# Design review: a nanobody against FliT

The target was the flagellar biosynthesis protein FliT from an unclassified Erwinia.

Target sequence: MKLAPSLQQNYQHLLQLSQTMLRLANQGDWDTLVTEEAEYAATVKRIEAVTVVTPLTPVALQQLRPLLRHLLDNEIEIRRLVKRRQDELGQLMNNNTQQKNVLKAYGNMAGNVLMHPTASR

Starting nanobody, numbered sequentially along the chain: QVQLQESGGGLVQAGGSLRLSCAASGTIFRLLAVGWYRQAPGKERELVASITSGGSTNYADSVKGRFTISRDNAKNTVYLQMNSLKPEDTAVYYCAVSANSYIPSPDELDYWGQGTQVTVSS

Co-folded model of the target and the binder:
């Protein structure tokens, strides 16, 4: 069963953004990654807004399963690469407390790796 | 690293209540189905409750009327409110997400949390 054309375009856009973001993370192009992550998050919200009004059929959801799995796997790998970079920057900056705020900002730049694993009390 | 974190488990007397939380990382979470599962010692993991990306819920017969699943996509969090707890509810509770967002089953789930222990004393 086919999706509405605009919704199909948004899912295709998510896939393109996801692949681009993974490539940028592998290349270490963190500034461009932040820009692409913002568009990725906006595209997710556009899809959510449409599907709240017109829920997807079970058939459409089944057809989207490979794409959603791919997006999820890519988000996890991007988070791993960002975490590795945060650790590298933390080592280089361990003698300068004033620059830790900059590292924190970069660490929060990708929504798929934004989560704080600590349940801060 | 898996990006699901359960919390809210603990020890409670029969008849009591607990609220479990499943906090998710990642932007795609709001497009995925989420399920709560539980596993008692020596038993297989079983579905307790599930919620689709659109908010539709499903419950195991053993918990209907006592448990309520809900989600807050702004916080990337899913909750399981457990009321009128019984010793039979004692288990490790897991949250899981699925790329197939309309029928979450154990064989179709892609990522699991680490689990939170719920113990109900008599």
């Amino acid at each position: 069963m086919k999706l509405a054309p605009s919704l199909q375009q948004n899912y295709q856009h998510l896939l393109q953004l996801s692949q681009t973001m993974l490539r940028l993370a592998n290349q270490g192009d963190w500034d461009t990654l932040v820009t692409e992550e913002a568009e990725y998050a906006a595209t997710v919200k556009r899809i959510e807004a449409v599907t709240v009004v017109t829920p997807l059929t079970p058939v459409a959801l089944q057809q989207l399963r490979p794409l959603l799995r791919h997006l999820l796997d890519n988000e996890i790998e991007i988070r791993r690469l960002v975490k590795r970079r945060q650790d590298e920057l933390g080592q280089l900056m361990n003698n300068n407390t004033q620059q830790k705020n900059v590292l924190k900002a970069y660490g929060n730049m990708a929504g798929n790796v934004l989560m704080h694993p600590t349940a801060s009390r | 690293q898996v990006q699901l974190q359960e919390s809210g488990g603990g020890l409670v007397q029969a008849g009591g209540s607990l609220r479990l939380s499943c906090a998710a990382s990642g932007t795609i979470f709001r497009l995925l189905a989420v399920g709560w599962y539980r596993q008692a010692p020596g038993k297989e993991r079983e579905l307790v409750a599930s919620i689709t990306s659109g908010g539709s819920t499903n419950y195991a017969d053993s918990v209907k009327g006592r448990f309520t699943i809900s989600r807050d996509n702004a916080k990337n969090t899913v909750y399981l409110q457990m009321n009128s707890l019984k010793p039979e509810d004692t288990a490790v509770y897991y949250c899981a997400v699925s790329a197939n967002s309309y029928i979450p089953s154990p064989d179709e789930l892609d990522y699991w949390g680490q689990g939170t222990q719920v113990t109900v004393s008599s």

All structures and outcomes here were computed, and none was confirmed by experiment.

## Design 1: p.Leu32Tyr

The CDR1 mutation p.Leu32Tyr was predicted to make binding much weaker. Leucine had rested against FliT Leu72, whereas the tyrosine variant could not be placed reliably on the target. This hydrophobic spot probably had little room for a larger ring with a polar tip. The starting nanobody remained the reference.

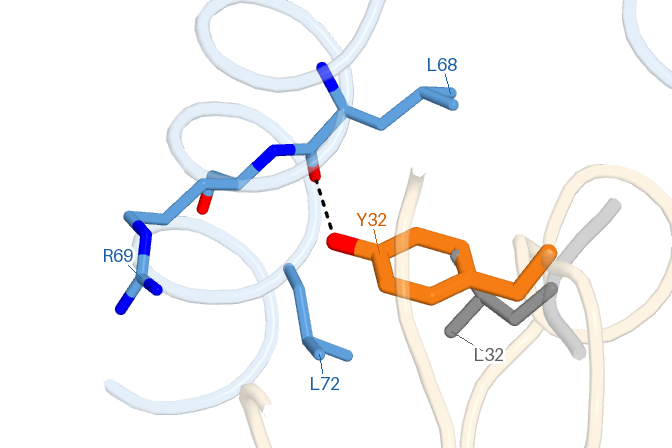
Binder mutation p.Leu32Tyr, with the old side chain gray, the new one orange, and FliT Leu68, Arg69 and Leu72 blue. Throughout, dashed lines are the polar contacts of just the one model drawn; the description keeps to bonds found in a majority of the models.

## Design 2: p.Tyr111Gln

In CDR3, p.Tyr111Gln left predicted binding about the same and was not kept. Tyrosine had lain against FliT Leu72 and Ile76 and hydrogen-bonded to its Asp73, while glutamine only grazed Ile76. The ring's contacts therefore appeared dispensable.

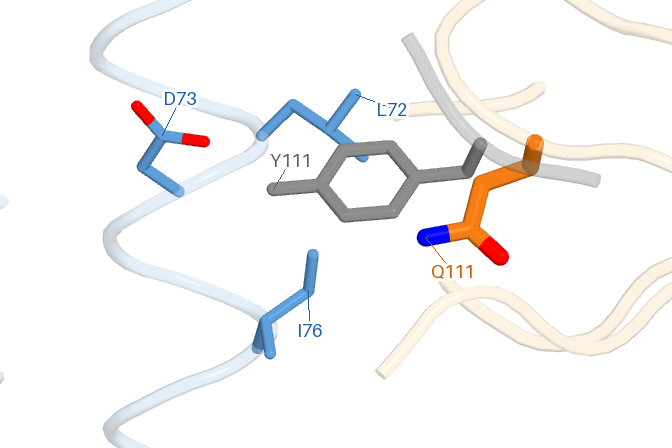
Binder mutation p.Tyr111Gln beside FliT Leu72, Asp73 and Ile76.

## Design 3: p.Glu108Asp

With p.Glu108Asp in CDR3, the modelled interaction was essentially unchanged, and the reference stood. The glutamate had formed a backbone hydrogen bond to FliT Arg65. The shorter aspartate made no lasting contact, suggesting that this bond contributed little.

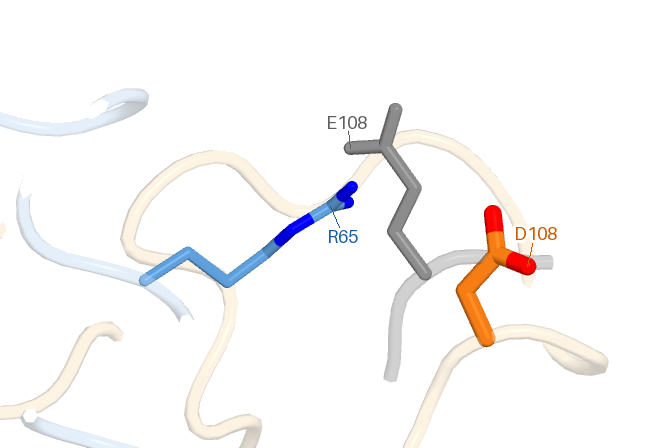
Binder mutation p.Glu108Asp near FliT Arg65.

## Design 4: p.Ile28Phe, p.Leu31Trp, p.Ala99Arg, p.Ser101Ile

Combining p.Ile28Phe and p.Leu31Trp in CDR1 with p.Ala99Arg and p.Ser101Ile in CDR3 weakened the modelled interaction greatly, and all were dropped. No dependable binding arrangement emerged.

In the reference, binder Ile28 met FliT Leu71, Leu72 and Glu75, and binder Leu31 met FliT Val44, Ile47 and Glu48. The alanine lay against FliT Leu68 and Arg69, and the serine against FliT Leu61. Aromatic rings may have crowded the helices, or arginine may have repelled FliT Arg69, but no single cause was isolated.

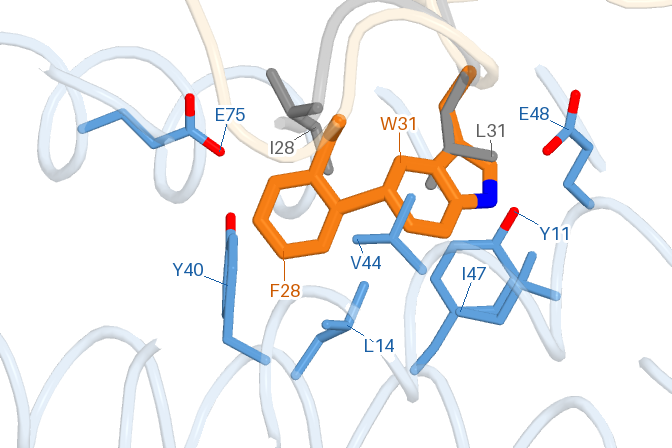
Binder mutations p.Ile28Phe and p.Leu31Trp, overlaid on the reference pose, with FliT Tyr40, Val44, Ile47, Glu48 and Glu75.

## Design 5: p.Arg30Lys, p.Tyr102Ala

The design carrying p.Arg30Lys in CDR1 and p.Tyr102Ala in CDR3 was predicted to bind about as tightly as the reference, which it did not replace. Arginine had touched FliT Val44 and formed a salt bridge with its Glu48, close to the target's like-charged Lys45. Lysine simply leaned on FliT Glu48, and alanine gave up tyrosine's contact with FliT Pro58. Reduced repulsion may have offset these losses.

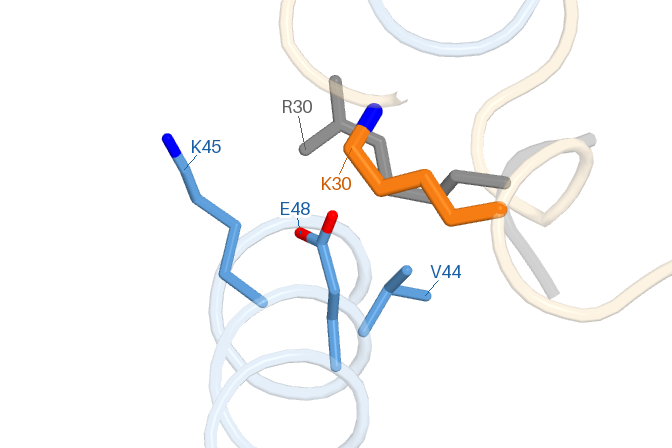
Binder mutation p.Arg30Lys beside FliT Val44, Lys45 and Glu48.

## Design 6: p.Tyr111Val

Predicted binding held steady with p.Tyr111Val in CDR3, so the reference stayed. Valine preserved the hydrophobic contact with FliT Leu72 but not those with its Ile76 and Asp73. As in design 2, the position did not seem to need an aromatic ring.

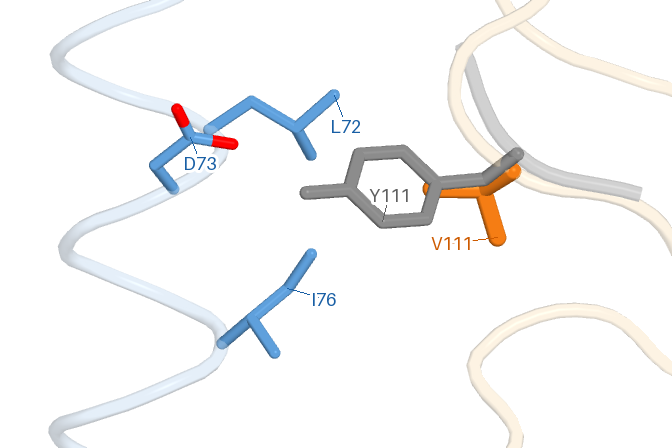
Binder mutation p.Tyr111Val with FliT Leu72, Asp73 and Ile76.

## Design 7: p.Thr27Met, p.Asn100Gly

Together, p.Thr27Met in CDR1 and p.Asn100Gly in CDR3 strengthened the modelled interaction, giving a new reference. Methionine kept threonine's contacts with FliT Tyr40, Ala41 and Val44 and the backbone hydrogen bond to its Glu75, and also reached FliT Lys45 and Val113. Asparagine had pressed against FliT Arg65, whereas glycine only brushed that residue and FliT Leu61. Either methionine's reach or glycine's backbone freedom could have helped.

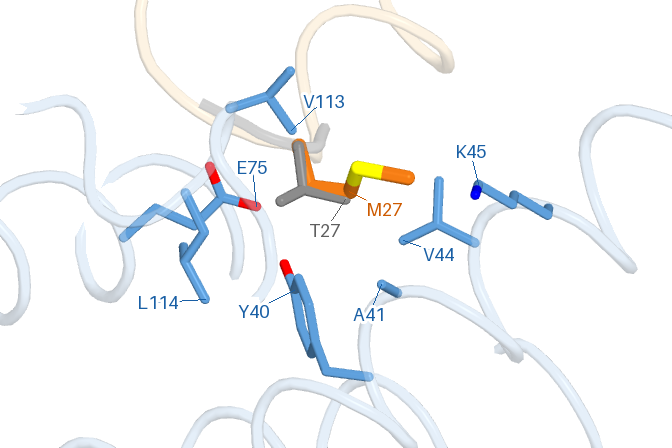
Binder mutation p.Thr27Met among FliT Tyr40, Ala41, Val44, Lys45, Glu75 and Val113.

## Design 8: p.Gly26Leu, p.Leu31Gly, p.Leu32Asn, p.Gly100Pro

The CDR1 mutations p.Gly26Leu, p.Leu31Gly and p.Leu32Asn, with p.Gly100Pro in CDR3, gave far weaker predicted binding and were discarded. The nanobody's placement became uncertain. Both original glycines had made only glancing contacts, but the two leucines had covered FliT Val44, Ile47 and Leu72. Losing that hydrophobic cover was a plausible cause, as was restricting the loops by replacing their glycines.

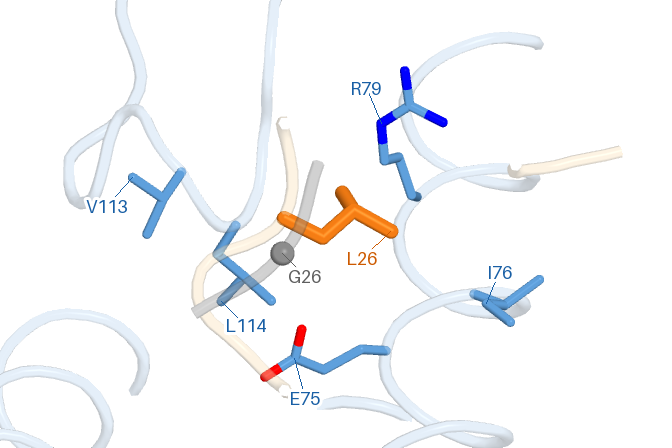
Binder mutation p.Gly26Leu, overlaid on the reference pose, near FliT Glu75, Ile76, Arg79, Val113 and Leu114.

## Design 9: p.Ala33Pro, p.Val34Ala, p.Ala99Val, p.Pro104Gln

With p.Ala33Pro and p.Val34Ala in CDR1 and p.Ala99Val and p.Pro104Gln in CDR3, the nanobody was predicted to bind more tightly and became the reference. Of these positions, only 99 consistently touched the target, where valine added FliT Arg65 to alanine's partners, Leu68 and Arg69. Binder Ile28 also gained contact with FliT Tyr40, and binder Asp110 a salt bridge with FliT Arg65. Valine may have filled the space better, though the other mutations could have reshaped the loops.

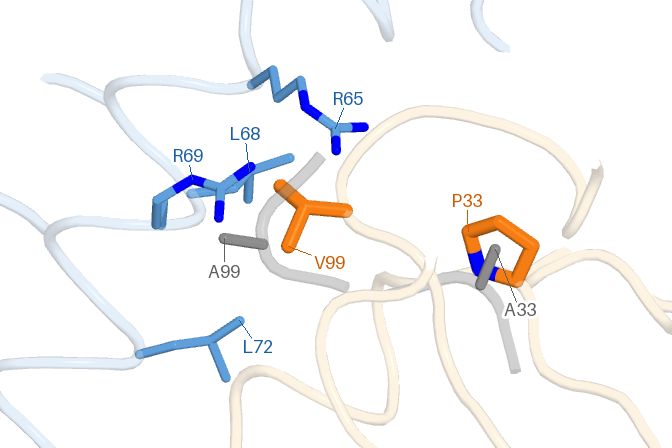
Binder mutations p.Ala99Val and p.Ala33Pro with FliT Arg65, Leu68, Arg69 and Leu72.

## Design 10: p.Arg30Ser, p.Gly100Leu

The modelled interaction became much weaker with p.Arg30Ser in CDR1 and p.Gly100Leu in CDR3, and neither was retained. Serine still touched FliT Glu48 but lacked arginine's salt bridge and its contact with FliT Val44. Leucine settled against FliT Arg65, whereas glycine had skimmed the target's Leu61 and Gln62. Binder Met27 lost FliT Ala41 and Val44, and binder Ile28 lost its backbone bond to FliT Glu75, suggesting a wider disturbance of CDR1.

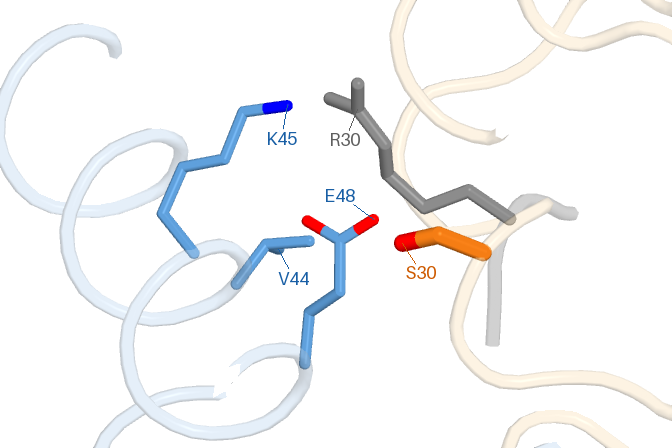
Binder mutation p.Arg30Ser beside FliT Val44, Lys45 and Glu48.

## Design 11: p.Leu32Tyr, p.Tyr111Arg

Pairing p.Leu32Tyr in CDR1 with p.Tyr111Arg in CDR3 sharply weakened predicted binding, leaving the reference in place. Both positions lost contact with FliT Leu72. The new tyrosine hydrogen-bonded to the backbone of FliT Leu68, and the arginine sat near the similarly positive FliT Arg69. The nanobody shifted, and its Asp110 lost its salt bridges, although its Asp107 gained one with FliT Arg65. Given design 1, the tyrosine alone might have explained the decline.

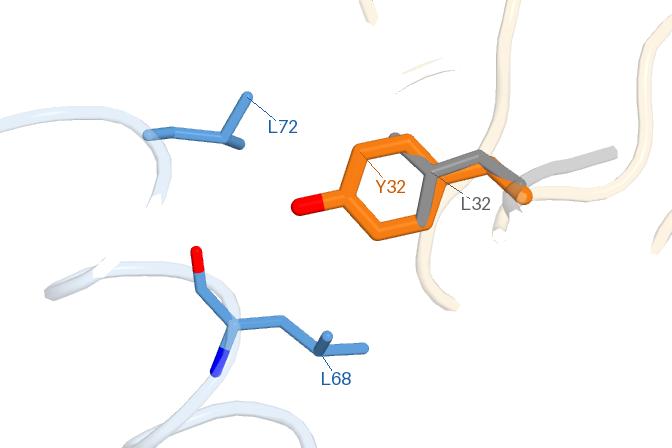
Binder mutation p.Leu32Tyr next to FliT Leu68 and Leu72.

## Design 12: p.Leu32Glu, p.Gly100Val

A design with p.Leu32Glu in CDR1 and p.Gly100Val in CDR3 was predicted to bind far more weakly and was set aside. It had no well-defined position on the target. Glutamate put a charge where leucine had met FliT Leu68 and Leu72, a likely mismatch. Branched valine may also have strained the loop near FliT Leu61 and Gln62.

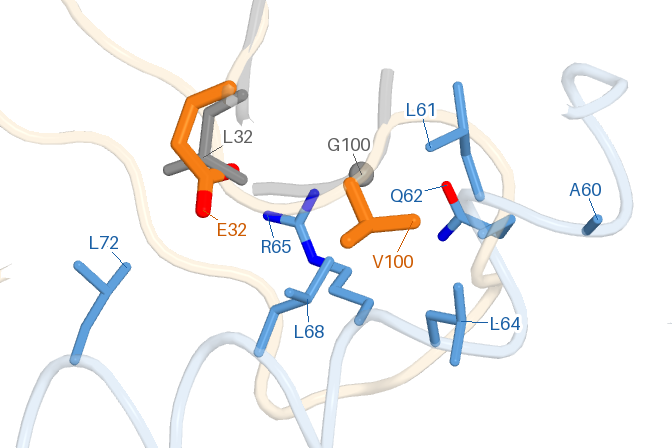
Binder mutations p.Leu32Glu and p.Gly100Val, overlaid on the reference pose, with FliT Leu61, Gln62, Arg65, Leu68 and Leu72.

## Design 13: p.Ile28Lys

On its own, p.Ile28Lys in CDR1 made the modelled interaction much weaker and was rejected. Isoleucine had nestled among FliT Tyr40, Leu71, Leu72 and Glu75, while the lysine variant yielded no trustworthy complex. Burying a charge in this largely hydrophobic site probably cost more than the nearby glutamate could repay.

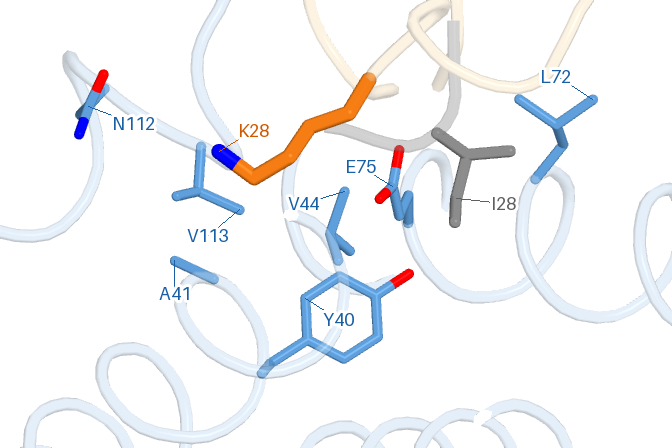
Binder mutation p.Ile28Lys, overlaid on the reference pose, near FliT Tyr40, Val44, Leu72 and Glu75.

## Design 14: p.Met27Thr, p.Ser98Ala

The CDR1 reversion p.Met27Thr, with p.Ser98Ala in CDR3, tightened predicted binding, and both entered the reference. Threonine gave up FliT Val113 but kept the target's Tyr40, Ala41 and Val44 and the backbone bond to its Glu75. Alanine lost serine's faint contact with FliT Arg65, and binder Ser25 gained a hydrogen bond to FliT Arg79. These contacts did not clearly explain the gain, but methionine's extra reach was evidently unnecessary here.

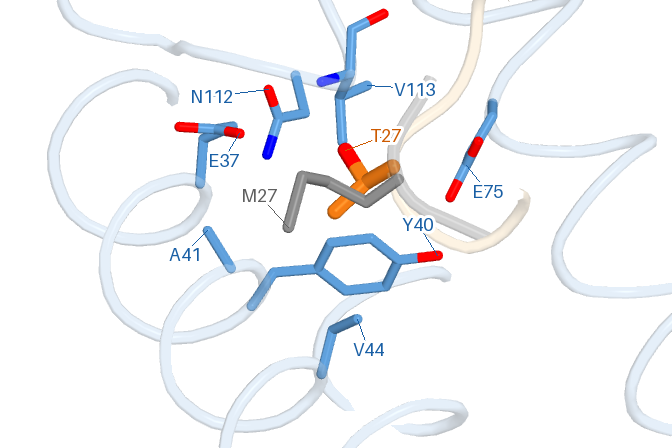
Binder mutation p.Met27Thr among FliT Tyr40, Ala41, Val44, Glu75 and Val113.

## Design 15: p.Glu108Asp

In this background, p.Glu108Asp in CDR3 made the modelled interaction stronger and was carried forward. Neither side chain held a stable target contact. Binder Val99 traded packing against FliT Arg65 for FliT Leu72, and binder Ser25 lost its bond to FliT Arg79. The benefit was presumably indirect and dependent on the intervening mutations, since the same change had been neutral in design 3.

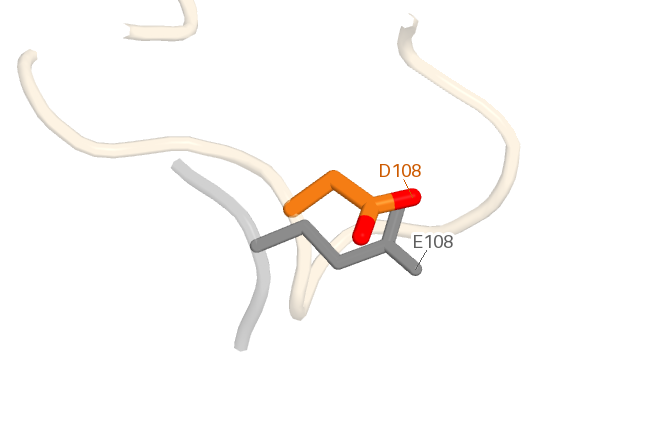
Binder mutation p.Glu108Asp, with no FliT residue near enough to be drawn.

## Design 16: p.Arg30Ser, p.Asp110Tyr

Much weaker binding was predicted for p.Arg30Ser in CDR1 combined with p.Asp110Tyr in CDR3, so the reference was unchanged. Serine replaced the salt bridge to FliT Glu48 with a hydrogen bond. Tyrosine lay against FliT Arg69 and Leu72 and bonded to its Asp73, but forfeited aspartate's salt bridges with FliT Arg65 and Arg69. Neutral contacts apparently could not replace the charge pairs, though each mutation's share was unresolved.

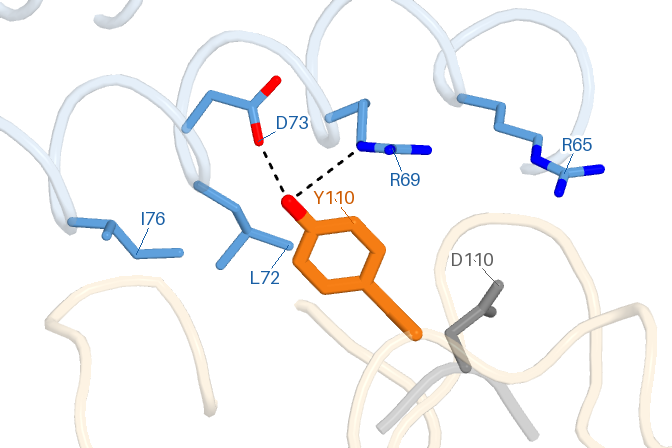
Binder mutation p.Asp110Tyr with FliT Arg65, Arg69, Leu72, Asp73 and Ile76.

## Design 17: p.Val99Gln

The CDR3 mutation p.Val99Gln greatly weakened the modelled interaction and was not adopted. Valine had fitted against FliT Leu68 and Leu72, with a backbone hydrogen bond to its Arg65, whereas glutamine scarcely reached FliT Arg69. Binder Gly100 and Tyr102 also lost hydrogen bonds to the backbones of FliT Gln62 and Leu56, respectively. A longer, polar side chain probably suited the leucine patch poorly and unseated the neighbouring loop.

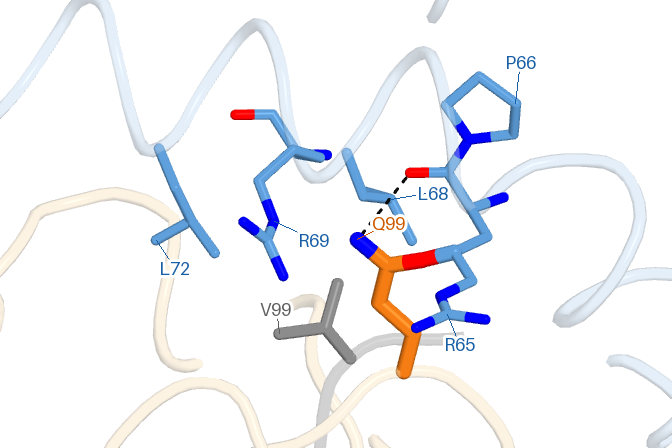
Binder mutation p.Val99Gln near FliT Arg65, Leu68, Arg69 and Leu72.

## The best design

Design 15 was the best overall, with a confidently modelled interface and far tighter predicted binding than the start. It carried p.Ala33Pro, p.Val34Ala, p.Ser98Ala, p.Ala99Val, p.Asn100Gly, p.Pro104Gln and p.Glu108Asp.

Final sequence: QVQLQESGGGLVQAGGSLRLSCAASGTIFRLLPAGWYRQAPGKERELVASITSGGSTNYADSVKGRFTISRDNAKNTVYLQMNSLKPEDTAVYYCAVAVGSYIQSPDDLDYWGQGTQVTVSS

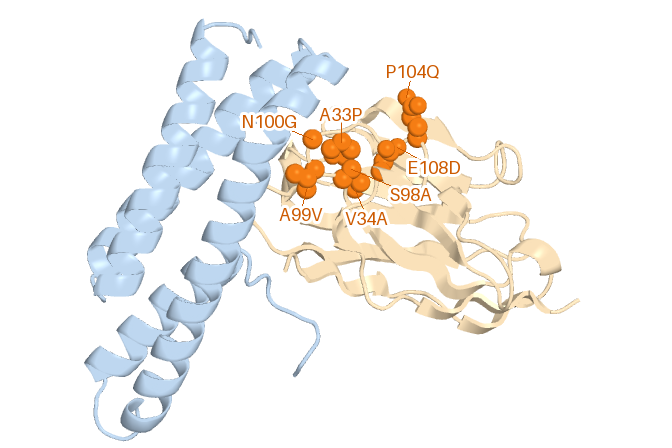
The final complex, with FliT pale blue, the nanobody pale orange, and side chains that differ from the start as orange spheres.

## What FliT wanted from a binder

The predictions favored moderately sized aliphatic side chains against FliT's helices. Binder Ile28 faced FliT Tyr40, Leu71 and Leu72, binder Leu31 faced FliT Val44 and Ile47, and binder Val99 faced FliT Leu68 and Leu72. Binder Leu32 was also worth keeping, since every design replacing it fared far worse.

Around this core, they favored complementary charges: a basic residue at binder position 30 for FliT Glu48, and aspartate at 110 for FliT Arg65 and Arg69. Backbone hydrogen bonds tied binder Thr27 and Ile28 to FliT Glu75, and binder Gly100 to FliT Gln62. Binder positions 27, 102 and 111 tolerated some change, although the evidence for the latter two came from the starting background.

The predictions argued most directly against lysine at binder position 28, tyrosine at 32 and glutamine at 99. On the less certain evidence of combined mutations, they also disfavored enlarging Gly100, removing the charge pairs, and putting bulky rings or other polar groups into the aliphatic core.